Q: The target is a DUF934 domain-containing protein from Hyphomicrobiales.

Target sequence: MPILKKGAWTSDEWISVDDDTELPAKGDLLVSLTRYQENTEALTARAGKLGVRLEASEAPEAIADVVGSFDLITIDFPAFKDGRGYSYARLLRERFGYTGELRAVGNVLRDQLSLMWRCGFDAFHVNQSITPEVFAESIGELTLVYQPTGVTKDTIMNARLK

Starting minibinder: SMSIPEEVKEEAYKVAKEIIKEEPQKYNPYAILVLAIEVAEELLKEYAEEKGVDPEKYPGKEYYLAGELLNELIEIAEEYKRR

This is the structural model for those sequences.
Amino acid sequence: MPILKKGAWTSDEWISVDDDTELPAKGDLLVSLTRYQENTEALTARAGKLGVRLEASEAPEAIADVVGSFDLITIDFPAFKDGRGYSYARLLRERFGYTGELRAVGNVLRDQLSLMWRCGFDAFHVNQSITPEVFAESIGELTLVYQPTGVTKDTIMNARLK
Amino acid sequence: SMSIPEEVKEEAYKVAKEIIKEEPQKYNPYAILVLAIEVAEELLKEYAEEKGVDPEKYPGKEYYLAGELLNELIEIAEEYKRR
């Protein structure tokens, strides 16, 4: 299945390993967070790249100190209205310093692309009707003019009085 | 990791909602996420001070809280843009 990565179609060479399946000896492996936690030494000792899948319920705090171990992190979006994945991406990029591929998977729709991109996602598992041209149009819709400035104790106090 | 106090969640929603209502045109979905993170950060600091706890006991919690509130805050912004 093709991946939209940084605005271009890219073939997906990652081997997604189910939790019940024996780890392949070779290849770039994408594993669940649980599988990684239970097999850390074996997975990090392998040749080949390592990726981890995060479900919407699996906060990235668990990998905060080891984000450099992964060339791929995927975050599942189980539903249109589930906002957790956006904050996970911001946390990975802004606080944990993750610089690898960050891929949105699951329920990924055109209307979410600009927010996902701004939050730090650079790869998307999407329906092929979402073309590189559609992607470029979507990210061009975001304006930075309306970003809030810093929140302070005074900001909080003023809001409380209303 | 430590769970987010329910009273902090409720207050973060109310504070963020009031800020958005004052100038709804300023808030696209990304700006709302940033606002929610910043509000959550300040409220978690305040909560930690009140409890005599090191604020660093809540690493990254402002991001998780913001993510939980994001959809509702987007809806609030959309509603007030129509007024």
């Amino acid at each position: 299945m093709p991946i939209l990565k940084k605005g271009a179609w890219t073939s997906d060479e990652w081997i997604s390993v189910d939790d019940d399946t024996e780890l392949p000896a070779k290849g770039d492996l994408l594993v669940s967070l649980t599988r990684y936690q239970e097999n850390t030494e074996a997975l990090t000792a392998r040749a080949g790249k390592l990726g981890v899948r995060l479900e919407a319920s699996e906060a990235p705090e668990a990998i905060a100190d080891v984000v450099g171990s992964f060339d791929l992190i995927t975050i599942d979006f189980p539903a249109f209205k589930d906002g957790r994945g956006y904050s996970y991406a911001r946390l990975l990029r802004e606080r944990f310093g993750y610089t690898g591929e960050l891929r949105a998977v699951g329920n990924v729709l055109r209307d979410q692309l600009s927010l996902m991109w701004r939050c730090g996602f650079d790869a998307f598992h999407v329906n092929q009707s979402i073309t590189p041209e559609v992607f470029a149009e979507s990210i061009g819709e975001l304006t930075l003019v309306y970003q809030p400035t810093g929140v302070t104790k005074d900001t909080i106090m003023n809001a409380r009085l209303k | 990791s430590m769970s987010i106090p329910e009273e902090v969640k409720e207050e973060a929603y109310k504070v963020a909602k009031e800020i958005i209502k004052e100038e709804p045109q300023k808030y696209n979905p990304y700006a709302i996420l940033v606002l929610a993170i910043e509000v959550a950060e300040e409220l978690l600091k305040e909560y930690a001070e009140e409890k005599g706890v090191d604020p660093e006991k809540y690493p990254g919690k402002e991001y998780y809280l913001a993510g939980e509130l994001l959809n509702e805050l987007i809806e609030i912004a959309e509603e007030y843009k129509r007024r």

A: All structures and binding effects here come from computation rather than measurement.

Q: The first step changes the binder's tyrosine 30 to glutamine. What happens?

A: The variant is predicted to bind far more weakly. Tyr30, in helix 2, rests against the target's Leu115, Arg118 and Cys119, whereas with glutamine no reliable bound structure emerges. That patch probably needs the ring's broad surface. The starting design remains the incumbent, the best so far.

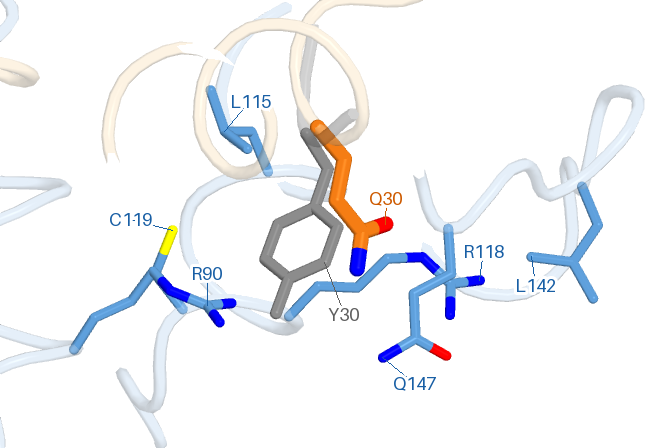
Tyrosine 30 to glutamine near the target's Leu115, Arg118 and Cys119, with the old side chain gray, the new one orange and target residues blue. Here and below, any dashes link polar atoms that lie close in one sampled model; only those that persist from model to model count as bonds in the text.

Q: What about glutamate 49 to isoleucine, also in helix 2?

A: Predicted affinity is about the same, so the mutation is not kept. Glu49 forms a salt bridge with the target's Lys153, while isoleucine finds no lasting partner. The bridge seems to contribute little.

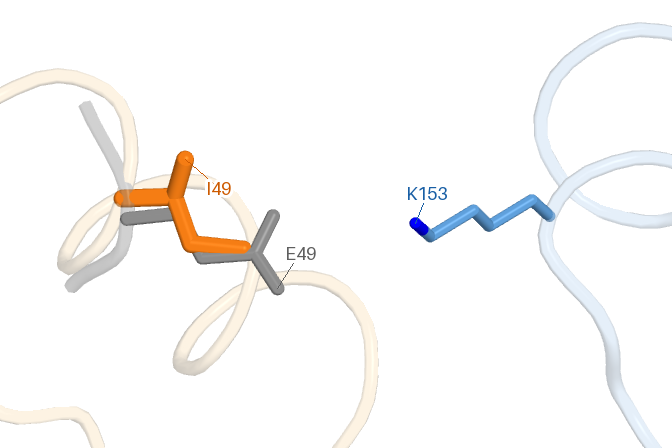
Glutamate 49 to isoleucine, beside the target's Lys153.

Q: And leucine 70 to methionine, in helix 3?

A: This is expected to reduce affinity, and leucine stays. Leu70 lies against the target's Tyr86, but methionine meets Gly83 instead. The binder's Leu33 gains contact with target Ser87, while its Pro29 loses target Leu115. Branched leucine may fit the aromatic ring better than a flexible chain does.

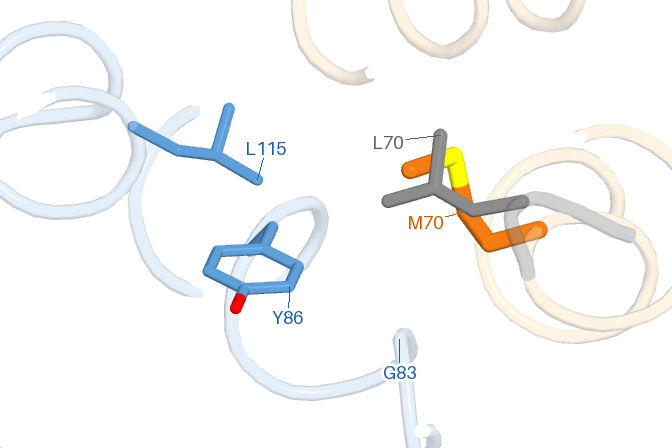
Leucine 70 to methionine, with the target's Gly83, Tyr86 and Leu115.

Q: How does glutamate 38 to asparagine fare in helix 2?

A: It leaves predicted binding essentially unchanged, so Glu38 stays. Both side chains touch the target's Val151, but only glutamate hydrogen-bonds to its backbone. That bond appears dispensable.

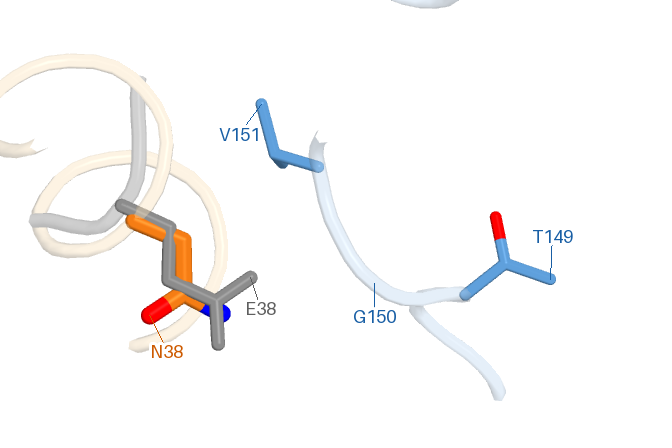
Glutamate 38 to asparagine, near the target's Thr149, Gly150 and Val151.

Q: Glutamate 22 to arginine reverses a charge in helix 1. What follows?

A: No real change in affinity is expected, and the incumbent stands. A salt bridge to the target's Lys162 gives way to hydrogen bonds with its Asn158, to both side chain and backbone. Binder Glu38 also gains a bond to the backbone of target Gly150. The new contacts may simply offset the loss.

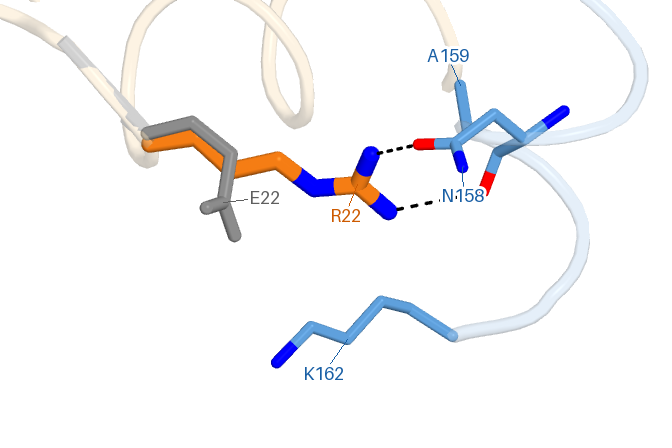
Glutamate 22 to arginine, with the target's Asn158 and Lys162.

Q: What does valine 39 to phenylalanine do in helix 2?

A: The design is predicted to bind more weakly, so valine stays. Val39 touches the target's Val151 and Ile156, and phenylalanine keeps only Ile156. The binder's Val15, Tyr30 and Tyr64 also lose target Ile156, Cys119 and Pro60, respectively, suggesting that the bulky ring shifts the wider interface.

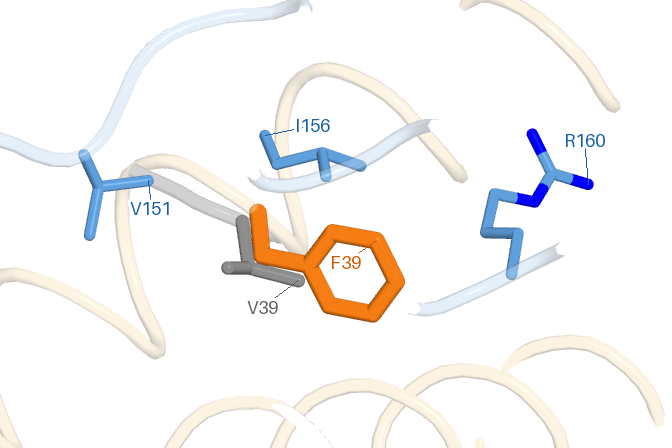
Valine 39 to phenylalanine, near the target's Val151 and Ile156.

Q: Suppose glutamate 38 to phenylalanine comes with tyrosine 64 to tryptophan?

A: Together they are expected to reduce affinity sharply, and neither is kept. In the incumbent, Glu38 meets target Val151, while Tyr64 in helix 3 nestles among the target's Ala59, Pro60, Glu61, Tyr88 and Leu91. The variant cannot be placed with confidence. Crowding is plausible, but neither mutation can be singled out.

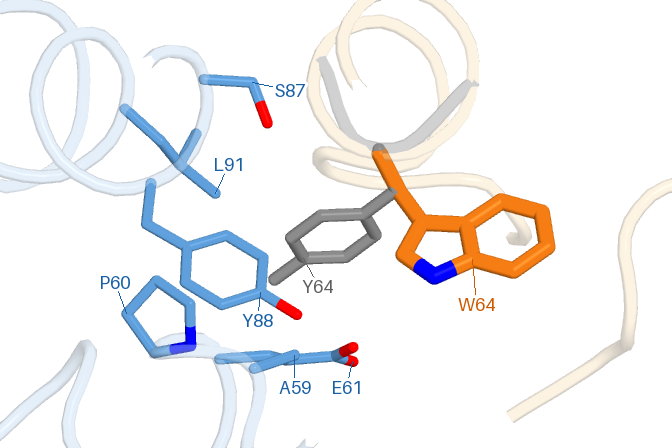
Tyrosine 64 to tryptophan, overlaid on the earlier design's pose, with the target's Glu61, Tyr88 and Leu91.

Q: What comes of glutamate 62 to glutamine, in helix 3?

A: This variant is predicted to bind more tightly and becomes the incumbent. Glu62 makes a salt bridge with the target's Arg95, which glutamine only grazes. The contacts do not explain the gain.

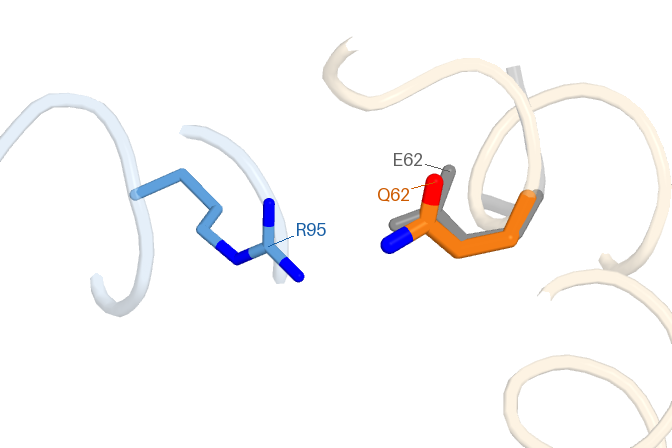
Glutamate 62 to glutamine, beside the target's Arg95.

Q: And glycine 67 to tryptophan, in the same helix?

A: Much weaker binding is predicted, so glycine stays. Gly67 just brushes the target's Gly83, Arg84 and Ser87, and tryptophan yields no convincing complex. The helix probably passes too close to the target there to admit a large side chain.

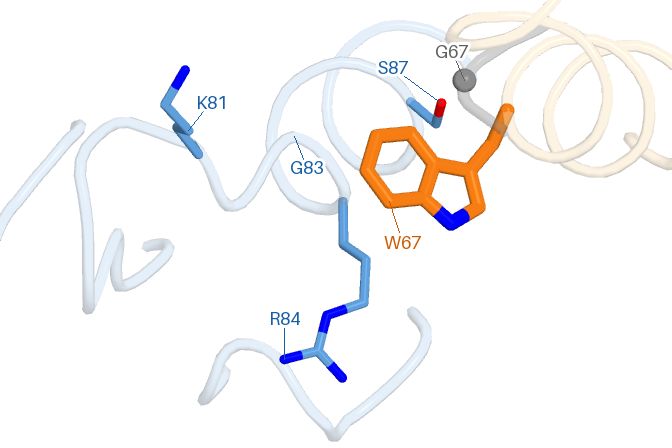
Glycine 67 to tryptophan, near the target's Gly83, Arg84 and Ser87.

Q: This step pairs leucine 33 to tyrosine with glutamate 42 to arginine, both in helix 2. How does it go?

A: The pair is expected to reduce affinity and is dropped. Tyr33 keeps leucine's contact with the target's Tyr86, adding Leu115, Cys119 and a hydrogen bond to Ser87. Arg42 keeps the target's Val151 and Ile156, adding Thr152 and a bond to Val151's backbone. Binder Tyr64 gains a bond to target Glu61.

However, the binder's Pro29 loses target Leu115, its Tyr30 loses Cys119, and its Glu38 loses the Val151 bond. The newcomers seem to displace their neighbours, though their separate effects are unknown.

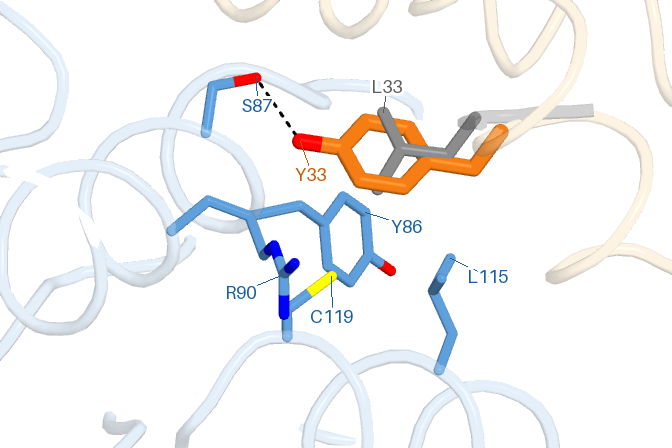
Leucine 33 to tyrosine, with the target's Tyr86, Ser87, Leu115 and Cys119.

Q: What about tyrosine 63 to valine with leucine 70 to serine?

A: That design is predicted to bind far more weakly, so the incumbent holds. Tyr63, in helix 3, lies against the target's Arg90, Leu91 and Arg95 and hydrogen-bonds to Glu94 and, through its own backbone, Ser87. Leu70 covers target Tyr86. The variant has no dependable binding arrangement, perhaps because shrinking both removes too much nonpolar surface.

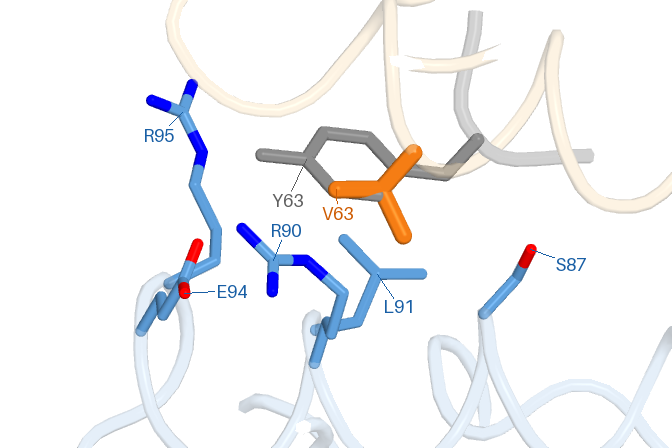
Tyrosine 63 to valine, among the target's Arg90, Leu91, Glu94 and Arg95.

Q: How does asparagine 28 to glutamate fare, in a binder loop?

A: Expected affinity hardly moves, and Asn28 stays. Asparagine has no regular partner, whereas glutamate forms a salt bridge with the target's Arg118 and touches its Val145. Meanwhile binder Glu75 loses its bridge to target Lys81, which may cancel the benefit.

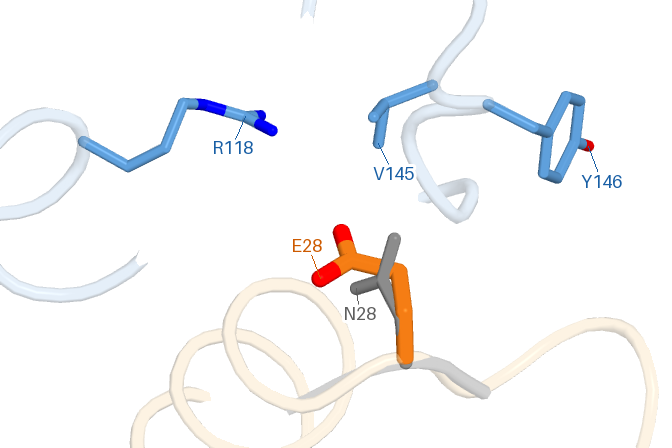
Asparagine 28 to glutamate, near the target's Arg118 and Val145.

Q: And glutamine 62 to methionine with leucine 70 to glutamate?

A: These mutations are expected to reduce affinity greatly, and both are discarded. Gln62 hardly reaches the target's Arg95, while Leu70 sits against its Tyr86. The variant's placement is too uncertain to give new contacts. Burying a charge at position 70 is a plausible cause, but this step does not isolate it.

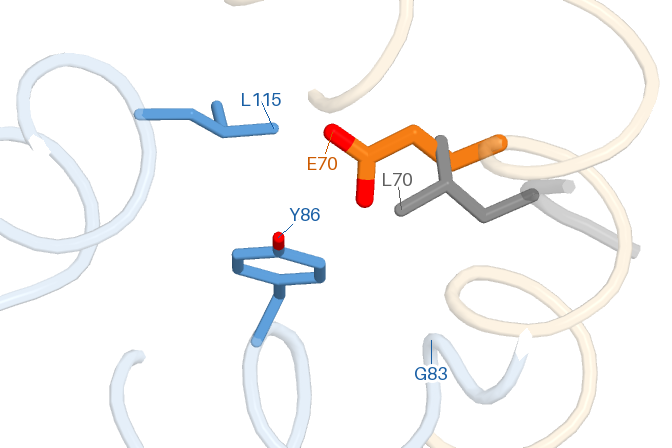
Leucine 70 to glutamate, with the target's Gly83, Tyr86 and Leu115.

Q: What does glutamate 38 to methionine do?

A: Weaker binding is predicted, so glutamate stays. Methionine still touches the target's Val151 but lacks the backbone bond. The binder's Val15, Ile19 and Tyr27 gain contacts, while its Leu33, Val39 and Lys61 lose target Tyr86, Val151 and Glu61, respectively. Since asparagine gives up the same bond harmlessly, these wider shifts are the likelier cause.

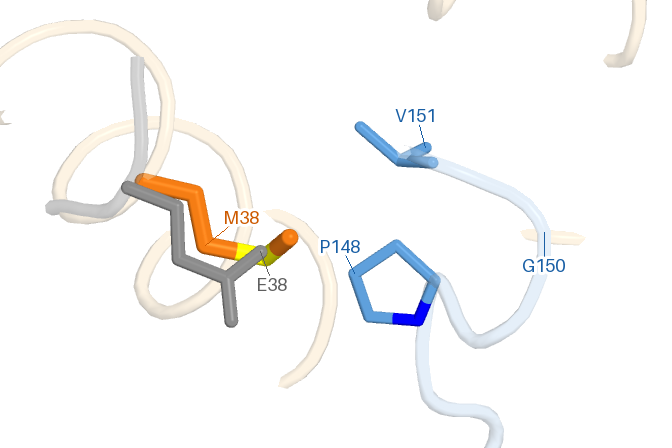
Glutamate 38 to methionine, near the target's Pro148, Gly150 and Val151.

Q: What happens with tyrosine 64 to histidine?

A: It is predicted to bind much more weakly and is not kept. Tyr64 fills the site around the target's Tyr88 and Leu91 and hydrogen-bonds to the backbone of its Glu61. Histidine gives no trustworthy complex, suggesting that this incumbent relies on tyrosine's fit there.

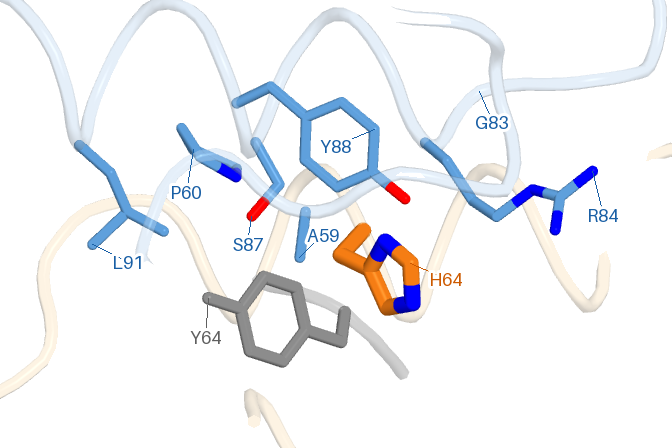
Tyrosine 64 to histidine, with the target's Ala59, Pro60, Tyr88 and Leu91.

Q: And tyrosine 64 to glutamate with asparagine 71 to phenylalanine, both in helix 3?

A: The pair is expected to enhance affinity greatly, and both enter the incumbent. Glu64 gives up tyrosine's contacts and only skims the target's Arg84, Ser87 and Tyr88. Where Asn71 touches just the target's Lys81, Phe71 spreads across Lys81, Asp82, Gly83 and Tyr86. The binder's Leu33 and Tyr63 also settle against target Ser87, and its Glu68 against target Arg84.

A new aromatic anchor may make the old one unnecessary, but neither mutation appears alone, so the credit belongs to the pair.

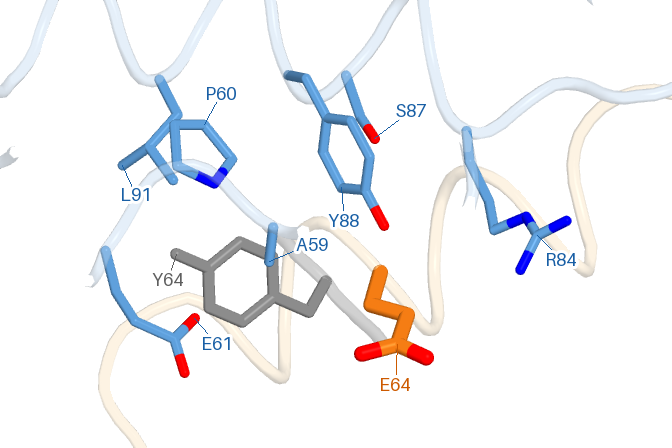
Tyrosine 64 to glutamate, with the target's Glu61, Arg84, Ser87 and Tyr88.

Q: What about proline 59 to glutamate, in the loop before helix 3?

A: Predicted affinity stays about level, and proline remains. Pro59 makes only glancing contact with the target's Glu61, while glutamate forms a salt bridge with its Arg95. However, binder Glu64 now lies near target Glu61, and their repulsion may offset the bridge.

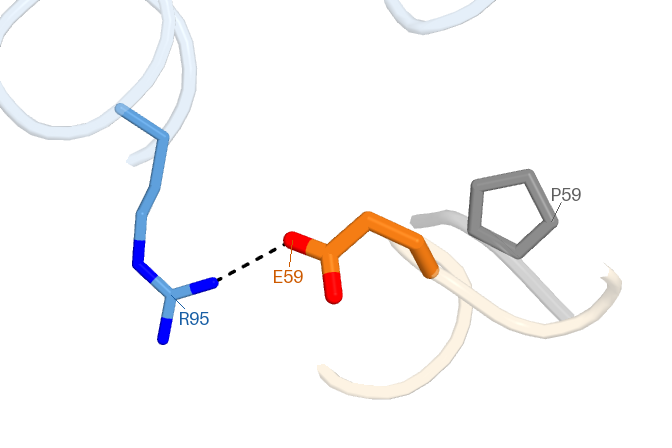
Proline 59 to glutamate, beside the target's Arg95.

Q: And glycine 60 to phenylalanine, in the same loop?

A: The variant is predicted to bind more tightly, and the mutation is kept. Glycine scarcely reaches the target's Glu61 and Leu91, whereas phenylalanine rests on its Leu91, Arg95 and Phe96. Binder Glu18 also gains contact with target Lys162. The ring probably buries a largely nonpolar patch that glycine leaves open.

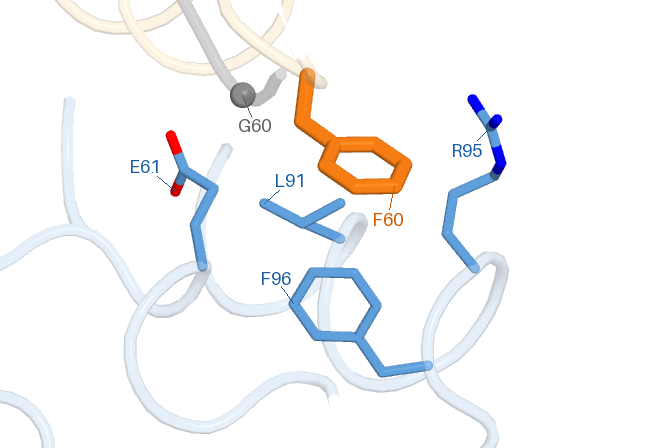
Glycine 60 to phenylalanine, with the target's Leu91, Arg95 and Phe96.

Q: Which design is best overall?

A: The one combining glutamate 62 to glutamine, tyrosine 64 to glutamate, asparagine 71 to phenylalanine and glycine 60 to phenylalanine. It is predicted to bind far more tightly than the start, with a confidently modelled interface.

Final sequence: SMSIPEEVKEEAYKVAKEIIKEEPQKYNPYAILVLAIEVAEELLKEYAEEKGVDPEKYPFKQYELAGELLFELIEIAEEYKRR

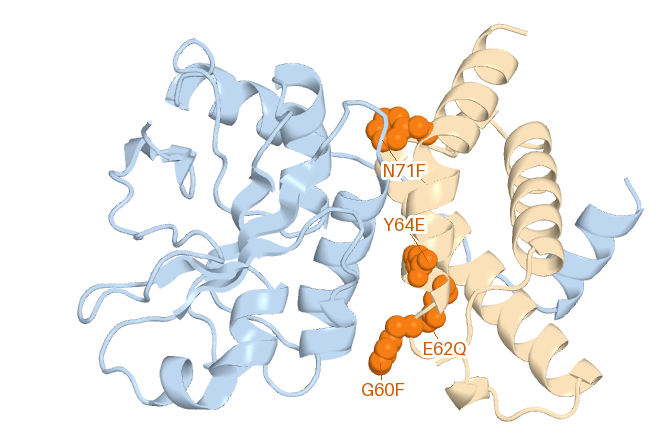
The final complex, with the target pale blue, the binder pale orange and side chains that differ from the start as orange spheres.

Q: What does this target want from a binder?

A: The predictions favor aromatic and nonpolar side chains along the target's stretch from Lys81 to Phe96. The binder's Phe60 and Tyr63 cover target Leu91 and Arg95, while its Leu33, Leu70 and Phe71 gather around target Tyr86. Binder Tyr30 covers the target's Leu115 patch, and compact Val39 suits target Ile156. A polar side chain is preferred at binder position 38, and glutamine over glutamate at 62.

They disfavor bulk at binder positions 39 and 67, and replacing Tyr30 or Leu70. Giving up Tyr64 is favored only as glutamate alongside Phe71. Salt bridges at the edges bring little predicted gain, and added contacts may not help when they displace existing ones.